Tuning a nanobody against DinB

A phenylalanine, set beside a leucine on a helix, is the landmark of this site on the damage-inducible protein DinB from Bacteroidota. Our binder is a nanobody. All structures here are predicted, and every verdict on binding is computed from them rather than measured.

Target sequence: MNKDYFLALADYNLWVSRIAASWLNELTDDQWNQVIPSSFDSVKQTTLHLVSAEKIWLDYWQLVPDPVFLITQFDGTKEDLIQIWLQTSVALKLFIESYPPEAYPQSVCFTWRGVNWQMAFWQTFAHFINHATYHRGQLVTLLRQVGFTKLSSTDLATYFRVHPSVETLLFPDL

Starting nanobody: QVQLVETGGGLVQPGGSLRLSCTASGFTVRDNAMTWYRQAPGKQRELVAVIFAIGDGTNYTDSVRGRFTISRDNTKNMVYLQMNSLKPEDTAVYYCNVLGSISWGQGTQVTVSS

Numbering runs sequentially along each chain, without an antibody scheme. The nanobody's CDR2 lies against that phenylalanine, target F95, and against target Q62 and L94, while CDR3 reaches target K55 and the helix bearing D80 through T88. Every mutation is made in the current lead, initially the starting nanobody.

1. Binder F52 in CDR2 rests against target Q62, L94 and F95. What does an added hydroxyl, F52Y, do? Prediction: The mutation is computed to be highly unfavorable. No reliable bound arrangement emerges, so we can only infer that a polar tip suits this largely nonpolar spot poorly.

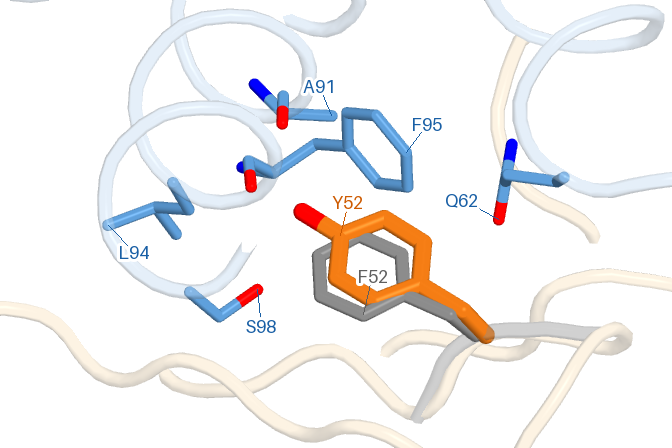
F52Y overlaid on the current lead's pose, with the old side chain gray, the new one orange, and target Q62, L94 and F95 blue. Dashes in these pictures mark polar contacts in a single prediction; only those that persist from model to model count as bonds in the text.

2. In CDR3, binder I102 touches target D80 and I84. What happens when I102G removes its side chain? Prediction: Predicted binding is sharply reduced, and the nanobody cannot be placed with confidence. Glycine probably gives up the packing against this helix and may also loosen the loop.

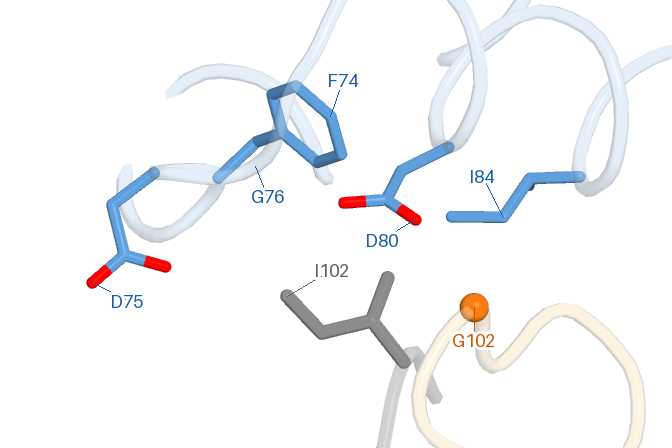
I102G overlaid on the current lead's pose, near target D80 and I84.

3. What if I102Q instead puts a polar side chain where isoleucine meets target D80 and I84? Prediction: This is predicted to impair binding. Glutamine shifts to target F74 and hydrogen bonds to the backbone of G76, which apparently does not repay the lost hydrophobic contact with I84.

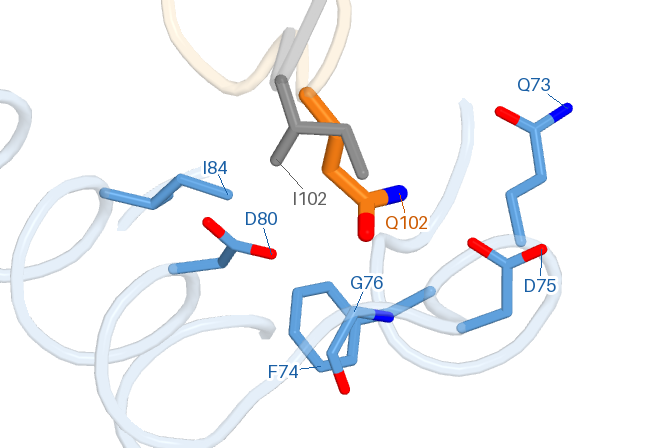
I102Q with target F74, G76, D80 and I84.

4. Can a flexible nonpolar chain, F52M, stand in for the ring beside target Q62, L94 and F95? Prediction: The predicted effect is strongly negative, with no dependable model of the complex. Hydrophobic character alone seems insufficient here, and the ring's flat, rigid shape may matter.

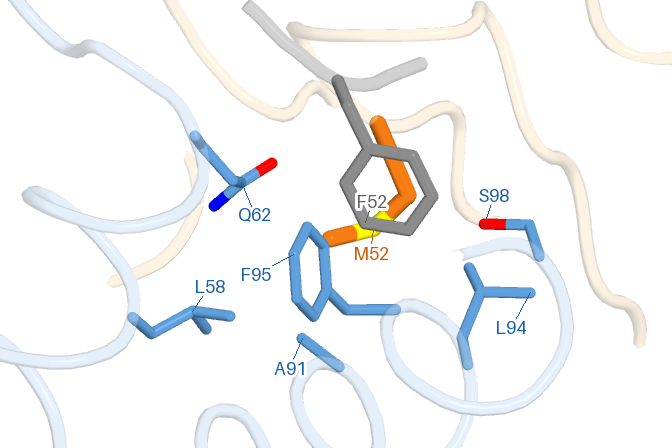
F52M with target L58, Q62, L94 and F95.

5. Binder L99 in CDR3 nestles among target K55, Q87 and T88. How does the shorter side chain of L99V fare? Prediction: It is predicted to weaken binding greatly. The placement becomes uncertain, perhaps because valine branches close to the backbone and cannot reach as far as leucine.

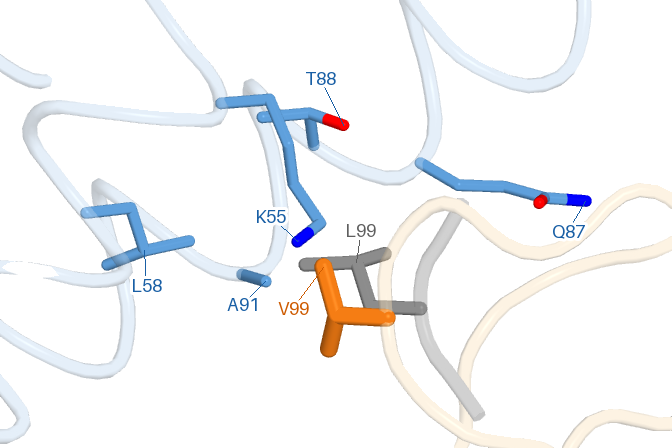
L99V with target K55, Q87 and T88.

6. Binder N59 in CDR2 lies against target L94 and hydrogen bonds to its backbone and to target E97. What comes of offering a broad ring with N59W? Prediction: Predicted binding falls steeply, and no trustworthy complex forms. Tryptophan probably sacrifices the amide's hydrogen bonds and may crowd the helix.

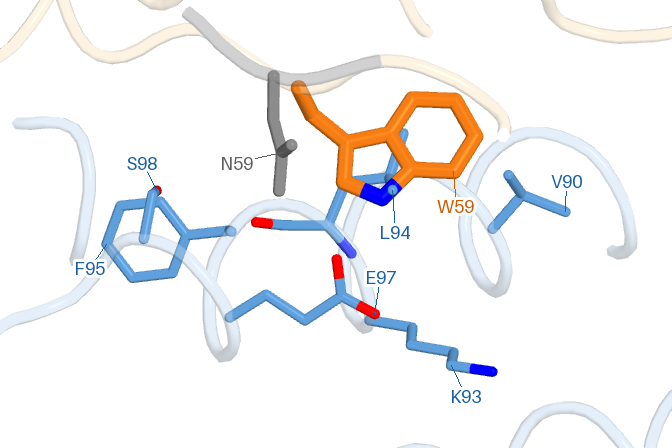
N59W overlaid on the current lead's pose, near target L94 and E97.

7. Binder G55 in CDR2 has no consistent contact with the target. Does G55N matter? Prediction: It is predicted to improve binding, and this design becomes the current lead. Asparagine makes no lasting contact either. Elsewhere, binder Y37 gains a hydrogen bond to target Q87, while binder I54 stops packing against target Q62. An effect on loop shape is possible, but the contacts do not settle the cause.

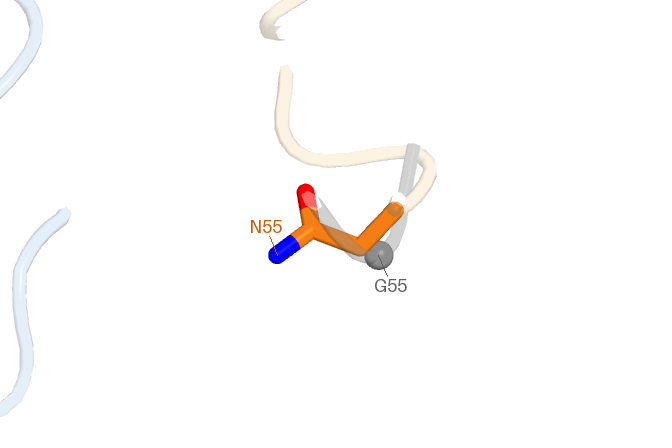
G55N, with no target residue close enough to be drawn.

8. Binder N32 in CDR1 also lacks a regular partner on the target. What does the longer reach of N32R bring? Prediction: The change is computed to be unfavorable. Arginine touches target V64 and hydrogen bonds to the backbone of P65, and binder I54 again meets target Q62. However, binder Y37 loses its bond to target Q87, so the new contacts may come at a cost to the overall fit.

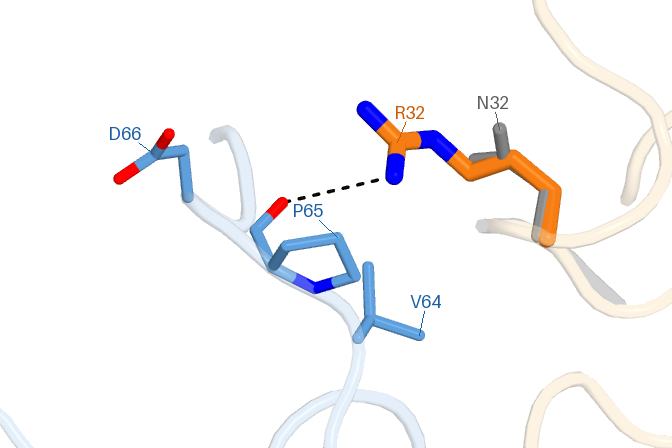
N32R with target V64, P65 and D66.

9. Binder G100 in CDR3 only grazes target K55, L70 and I84. What follows from adding a small polar side chain, G100S? Prediction: Predicted binding is greatly reduced. Serine contacts target K55 and hydrogen bonds to T88, but binder Y37 and A53 lose their bonds to target Q87 and Q62, and binder L99 stops packing against target K55. Satisfying the hydroxyl may pull the nanobody out of position.

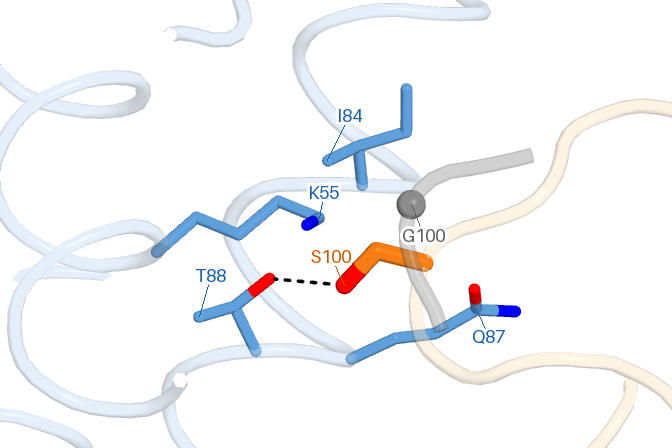
G100S with target K55, I84, Q87 and T88.

10. Binder N59 hydrogen bonds to target E97 and the L94 backbone. Would a slender nonpolar chain, N59M, suit that neighboring leucine? Prediction: The mutation is predicted to impair binding severely, leaving no convincing pose. Since methionine and tryptophan fare alike, loss of the compact amide is a likelier explanation than bulk alone.

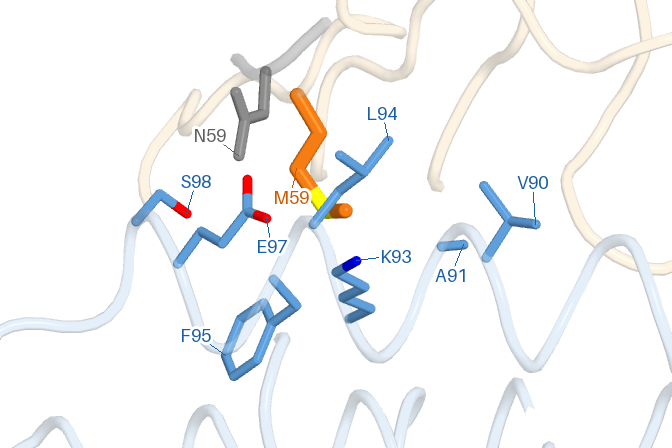
N59M overlaid on the current lead's pose, near target L94, E97 and S98.

11. In the current lead, binder L99 sits against target K55, Q87 and A91. With polar neighbors nearby, how does L99T do? Prediction: A large negative effect is predicted. Threonine touches target K55 and T88, and binder L47 picks up target A91 and L94. Yet binder Y37 and A53 lose their hydrogen bonds, and binder I102 leaves target I84, suggesting that the shorter side chain reseats the interface.

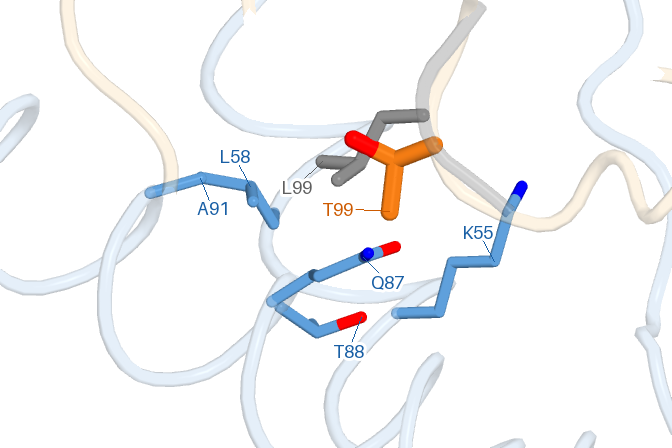
L99T with target K55, Q87, T88 and A91.

12. Suppose L99W enlarges the side chain that meets target K55, Q87 and A91. What then? Prediction: This design is computed to be very unfavorable, and its bound position is unresolved. Taken with valine and threonine, tryptophan points to a space that is roughly leucine-sized.

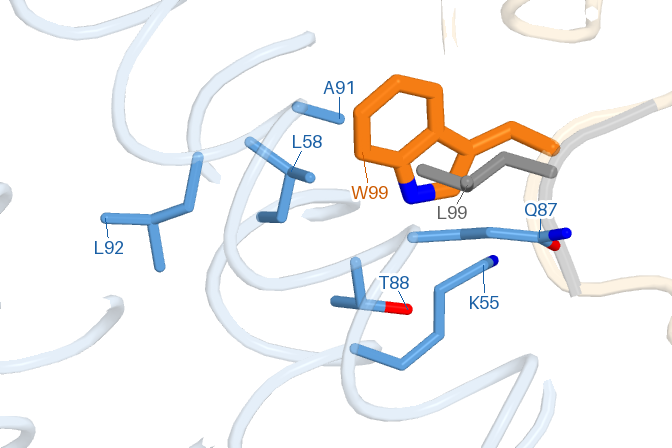
L99W overlaid on the current lead's pose, near target K55, Q87 and A91.

13. Binder F52 still contacts target Q62, L94 and F95. Does F52Y behave differently now that G55N is in the same loop? Prediction: Once again, predicted binding drops heavily and no reliable complex appears. The difficulty therefore seems to lie with the hydroxyl itself, which needs both room and a polar partner.

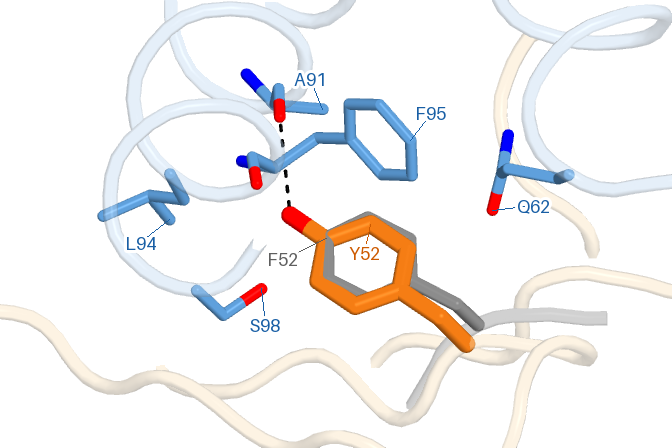
F52Y with target Q62, A91, L94, F95 and S98.

14. Binder G57 in CDR2 makes no sustained contact with the target. What does a long nonpolar side chain, G57M, do here? Prediction: It is predicted to strengthen binding and joins G55N in the current lead. Methionine lies across target F95, S98 and Y99. Binder I54 regains its packing and backbone pairing with target Q62, and the backbone of binder T58 bonds to target S98. Covering the aromatic patch probably steadies the whole loop.

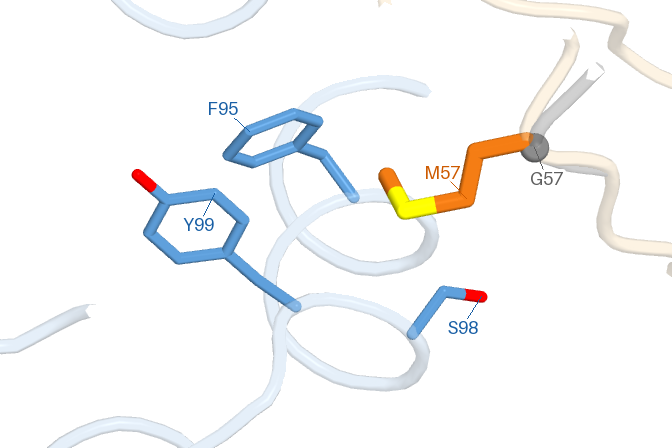
G57M with target F95, S98 and Y99.

15. Binder A53 in CDR2 engages target Q62 through a backbone hydrogen bond. How is the extra bulk of A53V received? Prediction: The predicted effect is positive, and the mutation is carried into the current lead. Valine keeps the backbone bond and adds packing against target L63 and V64, nonpolar loop residues that alanine was presumably too short to cover.

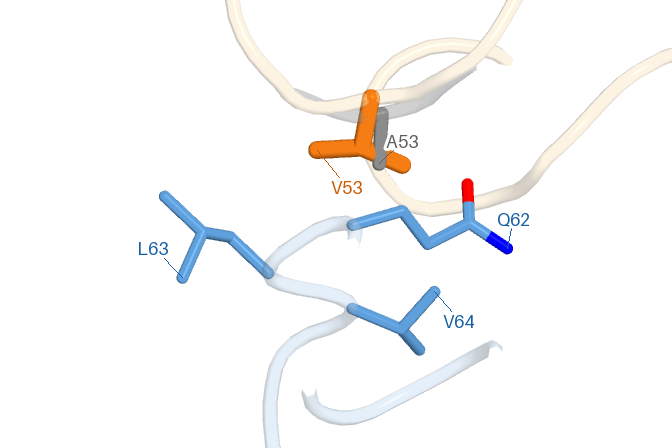
A53V with target Q62, L63 and V64.

16. With those additions in place, can the branched chain of F52I replace the ring against target Q62, L94 and F95? Prediction: The swap is predicted to weaken binding substantially. Isoleucine retains target Q62 and F95 but misses L94. Although binder L99 gains target T88, binder I54 loses its backbone bond to target Q62, and binder M57 leaves target F95 and Y99. The ring appears to position its CDR2 neighbors.

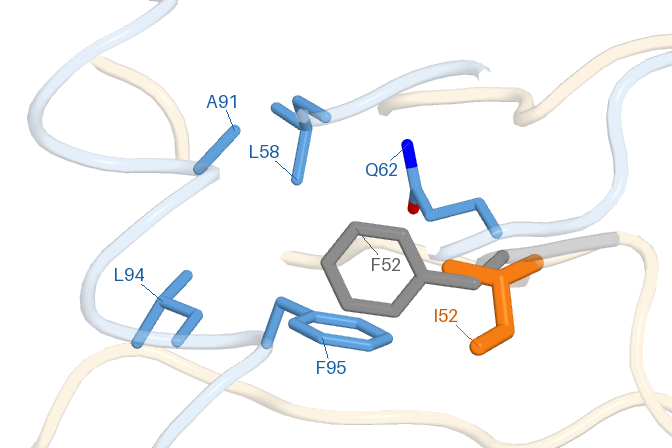
F52I with target Q62, L94 and F95.

17. Binder I54 pairs backbone to backbone with target Q62 and leans on Q62 and L63. Does moving its branch point, I54L, make a difference? Prediction: Predicted binding is essentially unchanged, so the current lead stays. Leucine keeps those contacts and reaches target F95 and Y99, but binder M57 gives up target Y99 and binder T58 loses its bond to target S98. The gains and losses plausibly cancel.

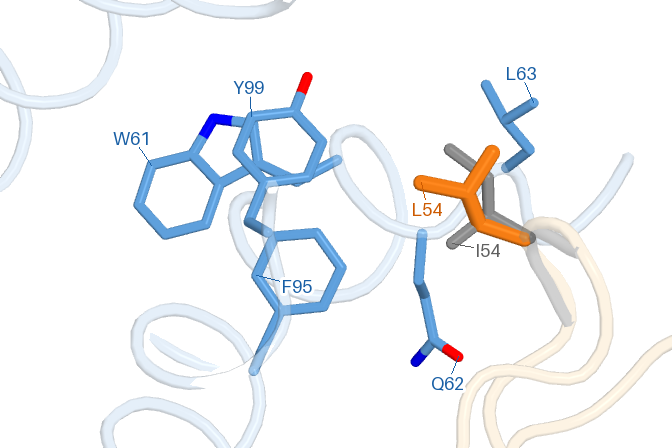
I54L with target Q62, L63, F95 and Y99.

18. Binder G100 lightly brushes target K55, L70 and I84. What results when G100E brings a negative charge near that lysine? Prediction: The computed effect is about neutral, and the mutation is not kept. Glutamate lies along target K55 and forms a salt bridge with it, while binder L99 loses its backbone bond to that lysine and binder I102 leaves target I84. The charge pair may offset the disturbance in a way serine could not.

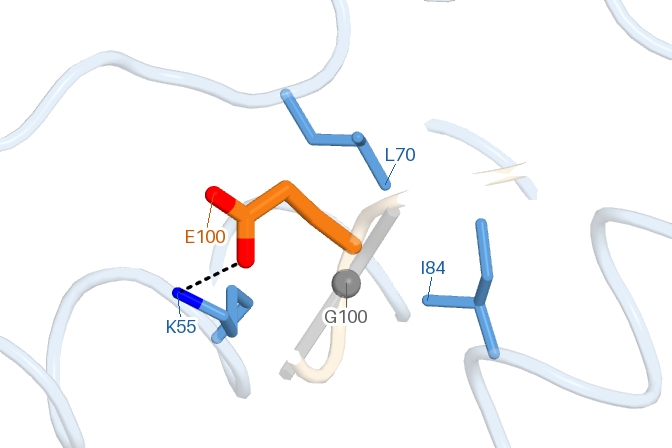
G100E with target K55, L70 and I84.

The best design overall is A53V/G55N/G57M. Its interface is modelled with confidence, and its predicted binding is greatly improved over the start.

Final nanobody: QVQLVETGGGLVQPGGSLRLSCTASGFTVRDNAMTWYRQAPGKQRELVAVIFVINDMTNYTDSVRGRFTISRDNTKNMVYLQMNSLKPEDTAVYYCNVLGSISWGQGTQVTVSS

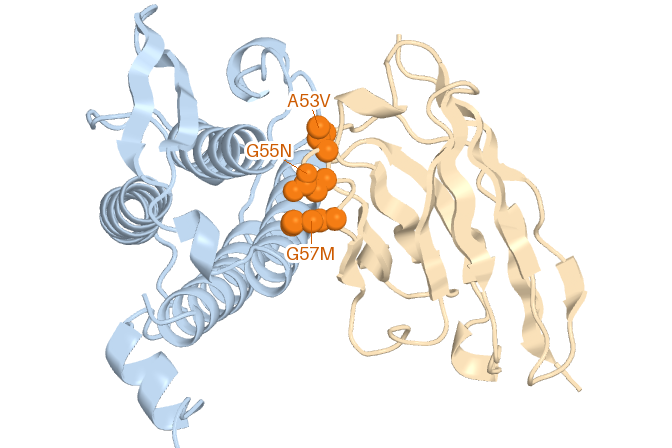
The final complex, with the target pale blue, the binder pale orange and the side chains of A53V/G55N/G57M as orange spheres.

So what does this target want from a binder? The predictions favor a CDR2 built around F52, whose ring meets target Q62, L94 and F95, and N59, whose amide bonds to the target's L94 backbone, E97 and S98. They reward nonpolar side chains that extend this patch while preserving the backbone bonds to target Q62: valine at binder position 53 and methionine at 57. Position 54 accepts isoleucine or leucine, and asparagine is favored over glycine at 55, apparently for indirect reasons.

In CDR3, the predictions favor leucine at 99 and isoleucine at 102, with glycine at 100 or, equally, a glutamate paired with target K55. They argue against replacing the ring of binder F52 or the amide of N59, resizing L99, making position 102 tiny or polar, and introducing N32R or G100S. A new hydrogen bond need not improve predicted binding when established contacts are lost along the way.